The target is an acyltransferase from Vibrio, possibly a single domain of it.

Target sequence: MKNVSFGSEPHLIEIRDEVTISFNVSFITHDGATWVFRDLYPNVTKFSPILVKKRAFIGANSTILPGVSIGERSIVAAGSVVTRDIPDQEVWGGVPARKIMTFENYLDKLGLEAYE

Starting nanobody (the binder), numbered sequentially like the target: QVQLQESGGGLVQPGGSLTLSCAASGYTSSILSMGWFRQAPGKENEGVAAILIPFDVTTYADSVKGRFTISRDNAKDTVYLRMNSLKPEDTAIYYCASSDELTWRRRGFDYWGQGTQVTVSS

Every structure and outcome described here was computed, and none rests on a binding measurement.

## Round 1: L32I/W104F

Binder L32, in CDR1, rested on target F57, while W104, in CDR3, lay against the target's helical residues L110 and G111. The double mutant ranked higher and became the best design so far.

I32 kept the F57 contact, and F104 touched L110 and A114. Binder R105 gained contact with target E113, although T59 left target L112 and L102 lost a hydrogen bond to target Y106. The smaller ring may have let CDR3 settle differently, but neither mutation was tested alone.

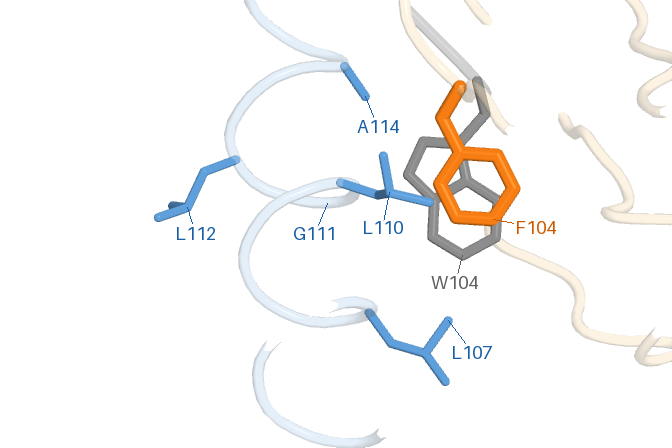
W104F near target L110, G111 and A114, with the old side chain gray, the new one orange and target residues blue. Dashes in these pictures mark polar contacts in a single prediction; the text counts only contacts that most of the models share.

## Round 2: I32S/D56E

Binder I32 packed against target F57, and D56, in CDR2, only grazed target R55. This pair ranked far lower, with no reliable binding arrangement predicted. Serine probably offered the aromatic ring too little hydrophobic surface, though D56E may have contributed.

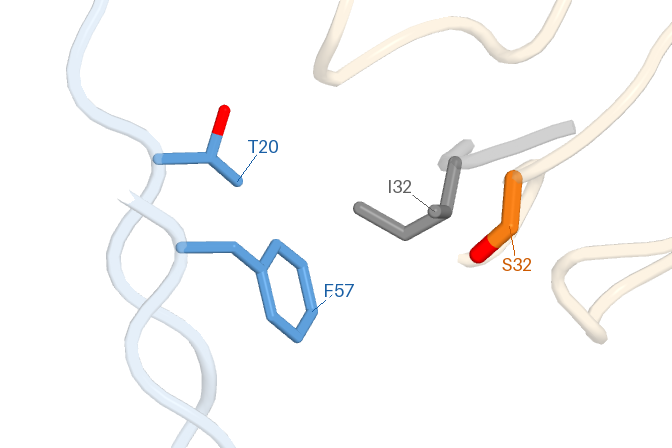
I32S beside target T20 and F57.

## Round 3: F55L/L102E

Binder F55, in CDR2, lay against target F57, R73, I75 and F103, and its backbone hydrogen-bonded to R55. CDR3's L102 touched target F57, I75 and Y106. The result ranked far lower and could not be placed with confidence. Losing a ring and putting a charge against this largely hydrophobic patch were both plausible costs.

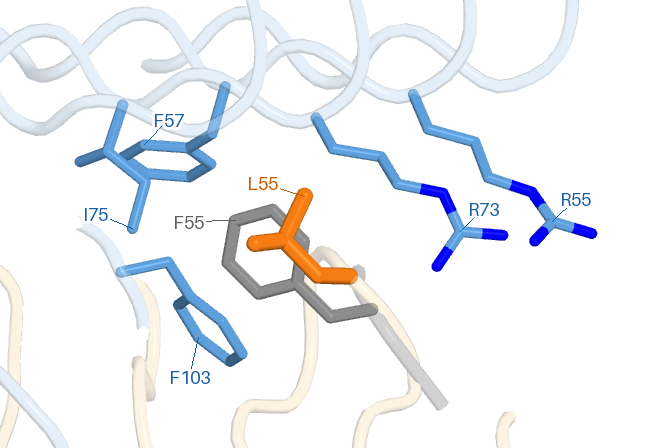
F55L among target R55, F57, R73, I75 and F103.

## Round 4: S30Y/F55Y

Binder S30, in CDR1, barely reached target F23, whereas F55 occupied the patch around target F57 and F103. With two tyrosines the design ranked higher, and both were carried forward.

Y30 packed against target K2 and F23 and hydrogen-bonded to the backbone of M1, a bond that binder Y27 gave up. Y55 bonded to the backbone of target R55 and touched R55 and F103, losing its other packing partners. Binder F37, A49 and T59 also engaged target Y115. Tyrosine's ability to pack and hydrogen-bond at once may have helped at either position.

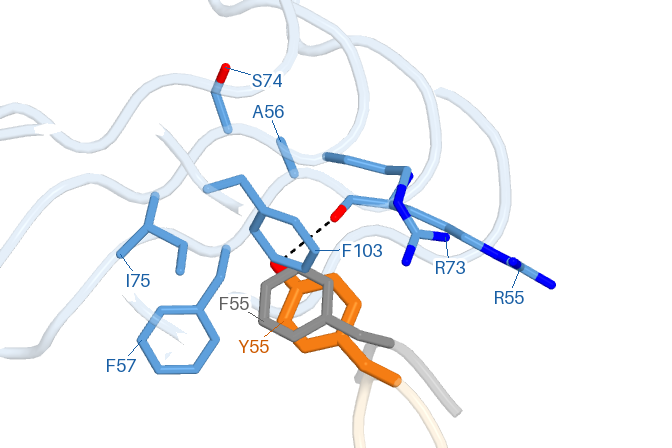
F55Y with target R55, F57, I75 and F103.

## Round 5: I32M/R105N

Binder I32 sat on target F57, and R105, in CDR3, formed salt bridges with target E113 and E116. The ranking fell far below the best design so far, and no dependable complex emerged. Asparagine could not supply the positive charge, a likely loss, while methionine's own effect remained unknown.

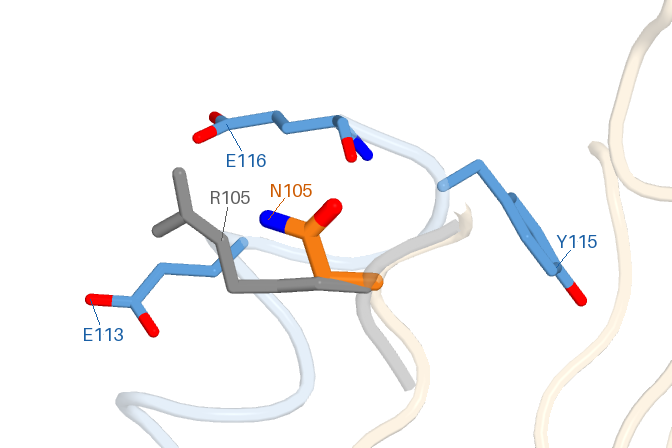
R105N overlaid on the earlier design's pose, near target E113 and E116.

## Round 6: T59F/R105H

Binder T59, in CDR2, touched target Y115 and hydrogen-bonded to it through the backbone; R105 paired with the two target glutamates. This combination ranked far lower, leaving the binder's position uncertain. A bulky ring might have crowded Y115, and histidine is shorter than arginine and mostly uncharged at neutral pH.

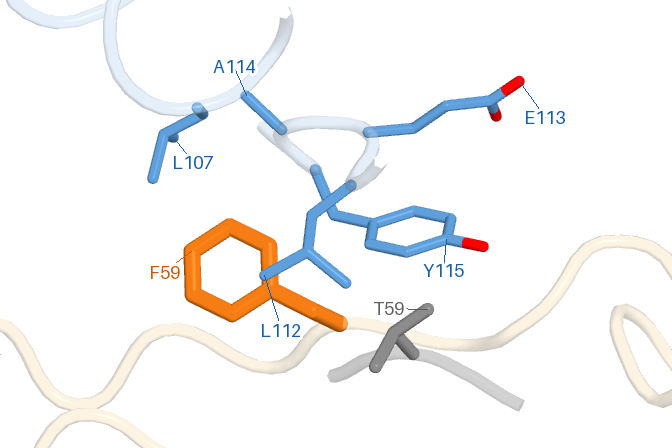
T59F near target L112, A114 and Y115.

## Round 7: R105H

Here only binder R105, the partner of target E113 and E116, was changed. Histidine alone ranked far lower.

H105 merely brushed target E113, A114 and E116. Binder A61 gained contact with target Y115, but F37 and A49 lost theirs, and L52 left target L110. The salt bridges had apparently helped hold the wider interface together. This mutation could therefore account for round 6 without any harm from T59F.

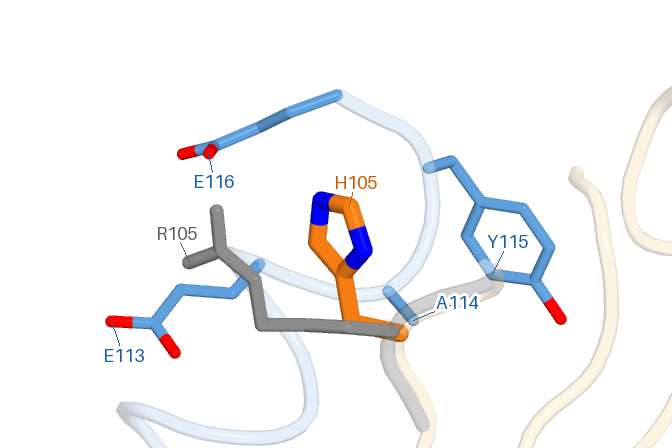
R105H beside target E113, A114 and E116.

## Round 8: R105F

Phenylalanine replaced binder R105 between target E113 and E116. It ranked far lower, with no trustworthy placement. Bulk without charge seemed a poor match for two carboxylates, consistent with the histidine and asparagine variants.

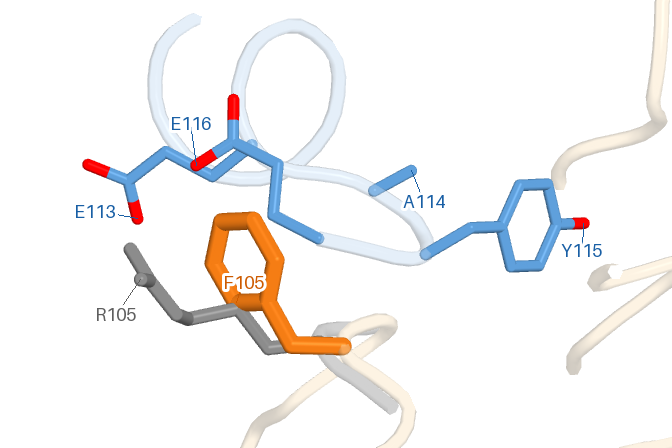
R105F superimposed on the earlier design's pose, beside target E113 and E116.

## Round 9: Y30K/D100N

Binder Y30 engaged target M1, K2 and F23, while D100, in CDR3, only skimmed F23. Together the mutations ranked far lower, and the prediction settled on no clear pose. Lysine removed the ring and would have put a positive charge near target K2, making it the likelier cause, though D100N was not separated from it.

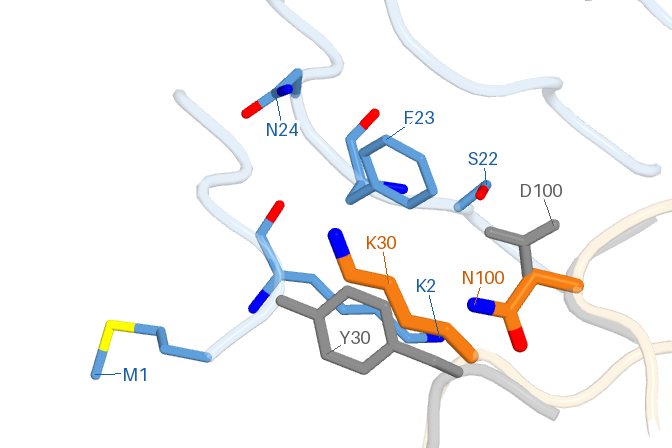
Y30K/D100N laid onto the earlier design's pose, near target M1, K2 and F23.

## Round 10: P54L/R107Y

Binder P54, in CDR2, nestled against target T20 and F57. CDR3's R107 shared a backbone-to-backbone hydrogen bond with target E116. The variant ranked far lower and lacked a credible pose. Leucine may have loosened a loop shaped by proline, or tyrosine may have disturbed CDR3 beside the target's acidic end.

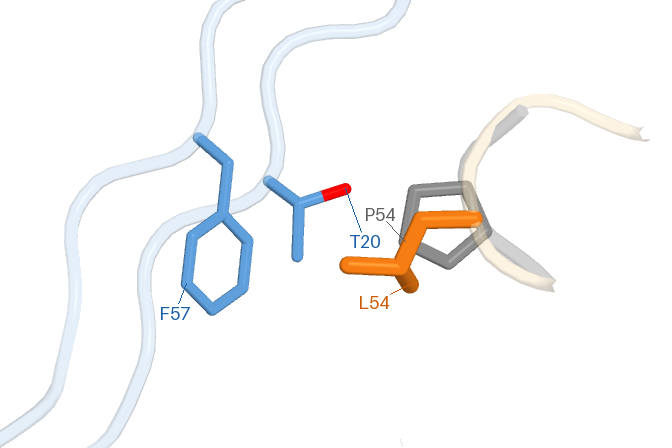
P54L next to target T20 and F57.

## Round 11: L52H/R105N

Binder L52, in CDR2, touched target L110, and R105 bridged to target E113 and E116. A far lower ranking followed, without a convincing complex. Histidine is a polar partner for leucine, but losing R105 had already proved costly by itself, so little could be concluded about position 52.

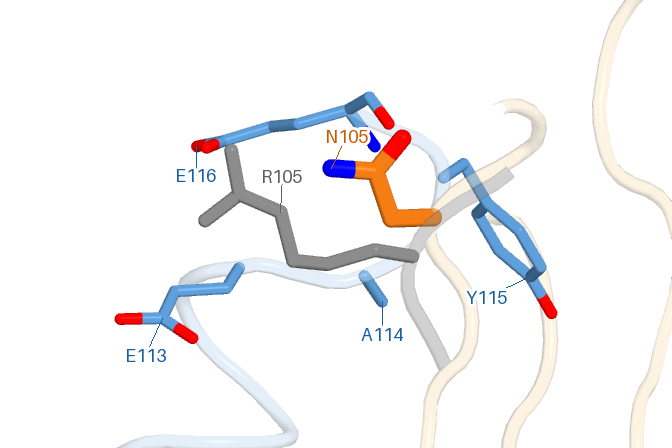
R105N placed on the earlier design's pose, alongside target E113, Y115 and E116.

## Round 12: P54H

Binder P54, which packed against target T20 and F57, was mutated on its own. The design ranked far lower, and its docking was unreliable. Since the leucine variant had also fared poorly, proline's compact shape or backbone restraint probably mattered more than hydrophobicity alone.

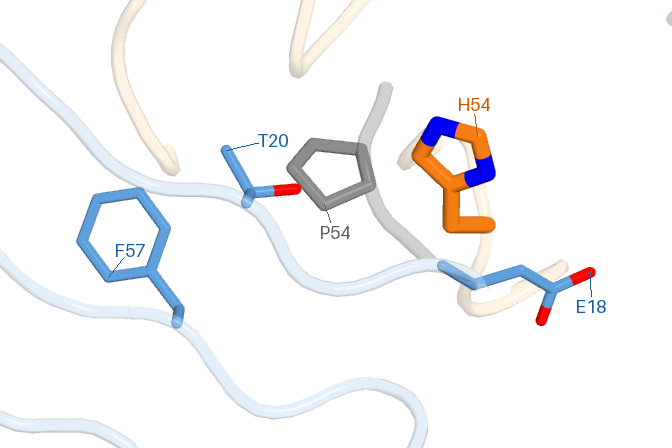
P54H near target E18, T20 and F57.

## Round 13: Y55V/D100P

Binder Y55 contacted target R55 and F103, and D100 lay at the edge of target F23. These mutations ranked far lower, yielding no well-defined arrangement. Valine, like leucine earlier, may have been too small for the patch, although proline could also have distorted CDR3.

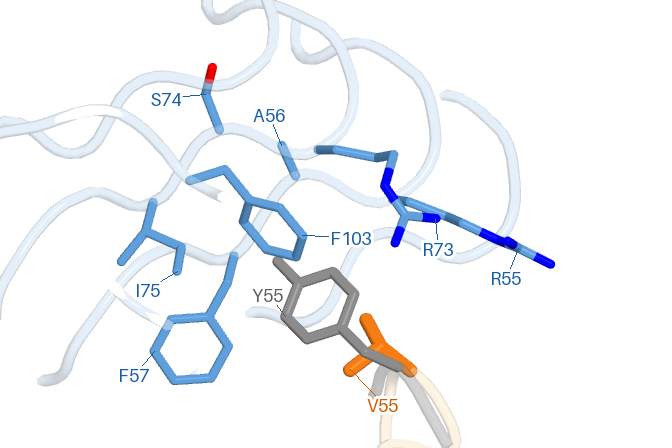
Y55V set onto the earlier design's pose, among target R55, F57, I75 and F103.

## Round 14: S29R/L52P

The backbone of binder S29, in CDR1, hydrogen-bonded to target K2, while L52 rested on target L110. This design ranked far lower, with its pose unresolved. Arginine might have been repelled by K2, and proline might have bent CDR2; the two effects could not be distinguished.

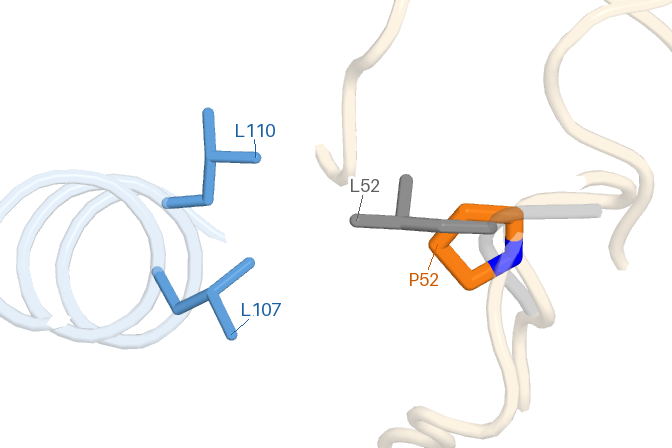
L52P overlaid on the earlier design's pose, facing target L107 and L110.

## Round 15: T59S/R107Y

Binder T59 packed against and hydrogen-bonded to target Y115, and R107 bonded to the backbone of target E116. The pair ranked far lower.

S59 scarcely touched target A114 and Y115, and Y107 made no stable contact. Binder F37, A49 and F104 also lost their interactions with Y115. The target's C-terminal tail seemed to have slipped, whether through the loss of threonine's methyl group or of arginine's charge.

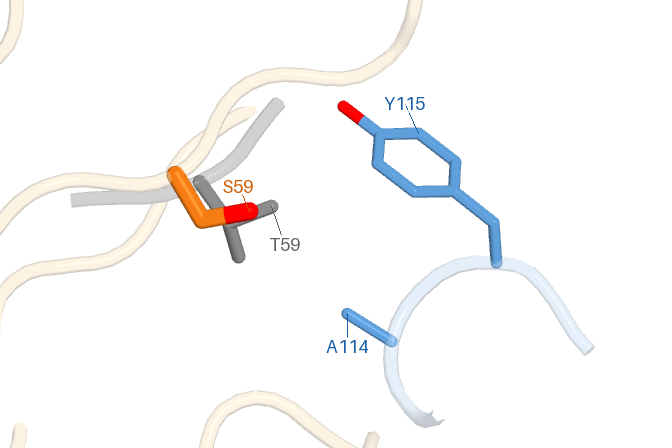
T59S beside target A114 and Y115.

## Round 16: V57I/T103S

Binder V57, in CDR2, packed against target L107, and T103, in CDR3, lightly touched target L110. The variant ranked lower, though by less than the preceding ones.

I57 retained L107, and S103 grazed target Y106 and L110, but binder L52 lost its hold on L110. A small shift along the target helix was possible, but the contacts did not clearly explain the drop.

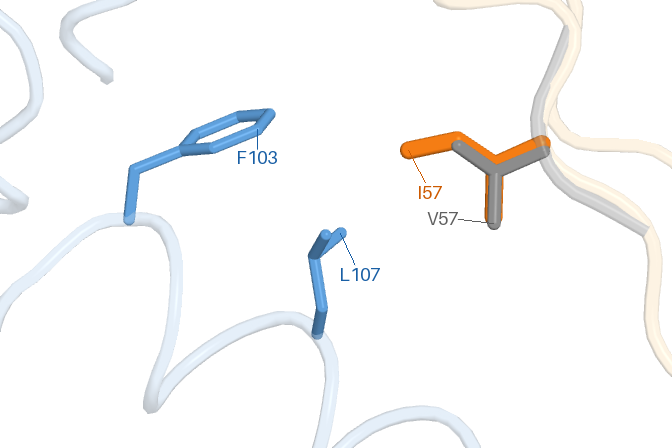
V57I near target F103 and L107.

## Round 17: Y55W

Binder Y55 packed against target R55 and F103 and hydrogen-bonded to the R55 backbone. Tryptophan ranked higher, giving a new best design so far.

W55 kept those interactions and added target F57 and I75, while binder R106 lost a backbone hydrogen bond to target E116. The indole probably combined the hydrophobic coverage of phenylalanine with a hydrogen-bond donor like tyrosine's. As the only mutation, it could be credited with the gain.

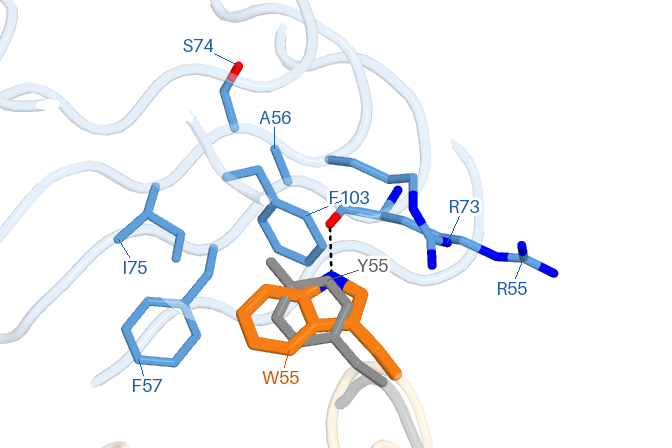
Y55W among target R55, F57, I75 and F103.

## What the predictions favor

The best design overall carried S30Y/L32I/F55W/W104F. It ranked far higher than the start and had a confidently predicted interface.

Final nanobody: QVQLQESGGGLVQPGGSLTLSCAASGYTSYIISMGWFRQAPGKENEGVAAILIPWDVTTYADSVKGRFTISRDNAKDTVYLRMNSLKPEDTAIYYCASSDELTFRRRGFDYWGQGTQVTVSS

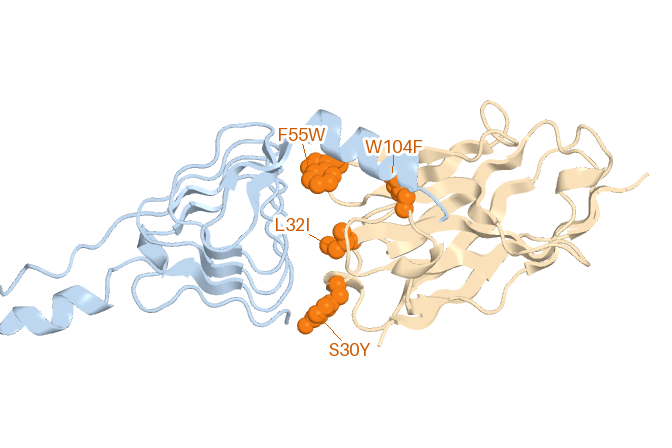
The final complex, with the target pale blue, the binder pale orange and side chains that differ from the start as orange spheres.

The predictions favored covering the target's hydrophobic patch at F57, I75 and F103 with binder I32, P54, W55 and L102. Position 55 did best with a large aromatic side chain able to bond to the target's R55 backbone. Binder L52, V57 and F104 supplied nonpolar partners for target L107 and L110.

At the edges, binder Y30 covered target M1, K2 and F23, and binder F37, A49, A50, T59, F104 and R106 held target Y115, largely through backbone hydrogen bonds. Target E113 and E116 favored the long, positive side chain of binder R105.

The clearest changes to avoid were replacing binder R105 or P54, each costly in single mutants. With less certainty, because the evidence came from pairs, the predictions also disfavored polar or charged side chains against the hydrophobic patch, aliphatic residues at binder position 55, positive charge near target K2, and changes that loosened the hold on target Y115.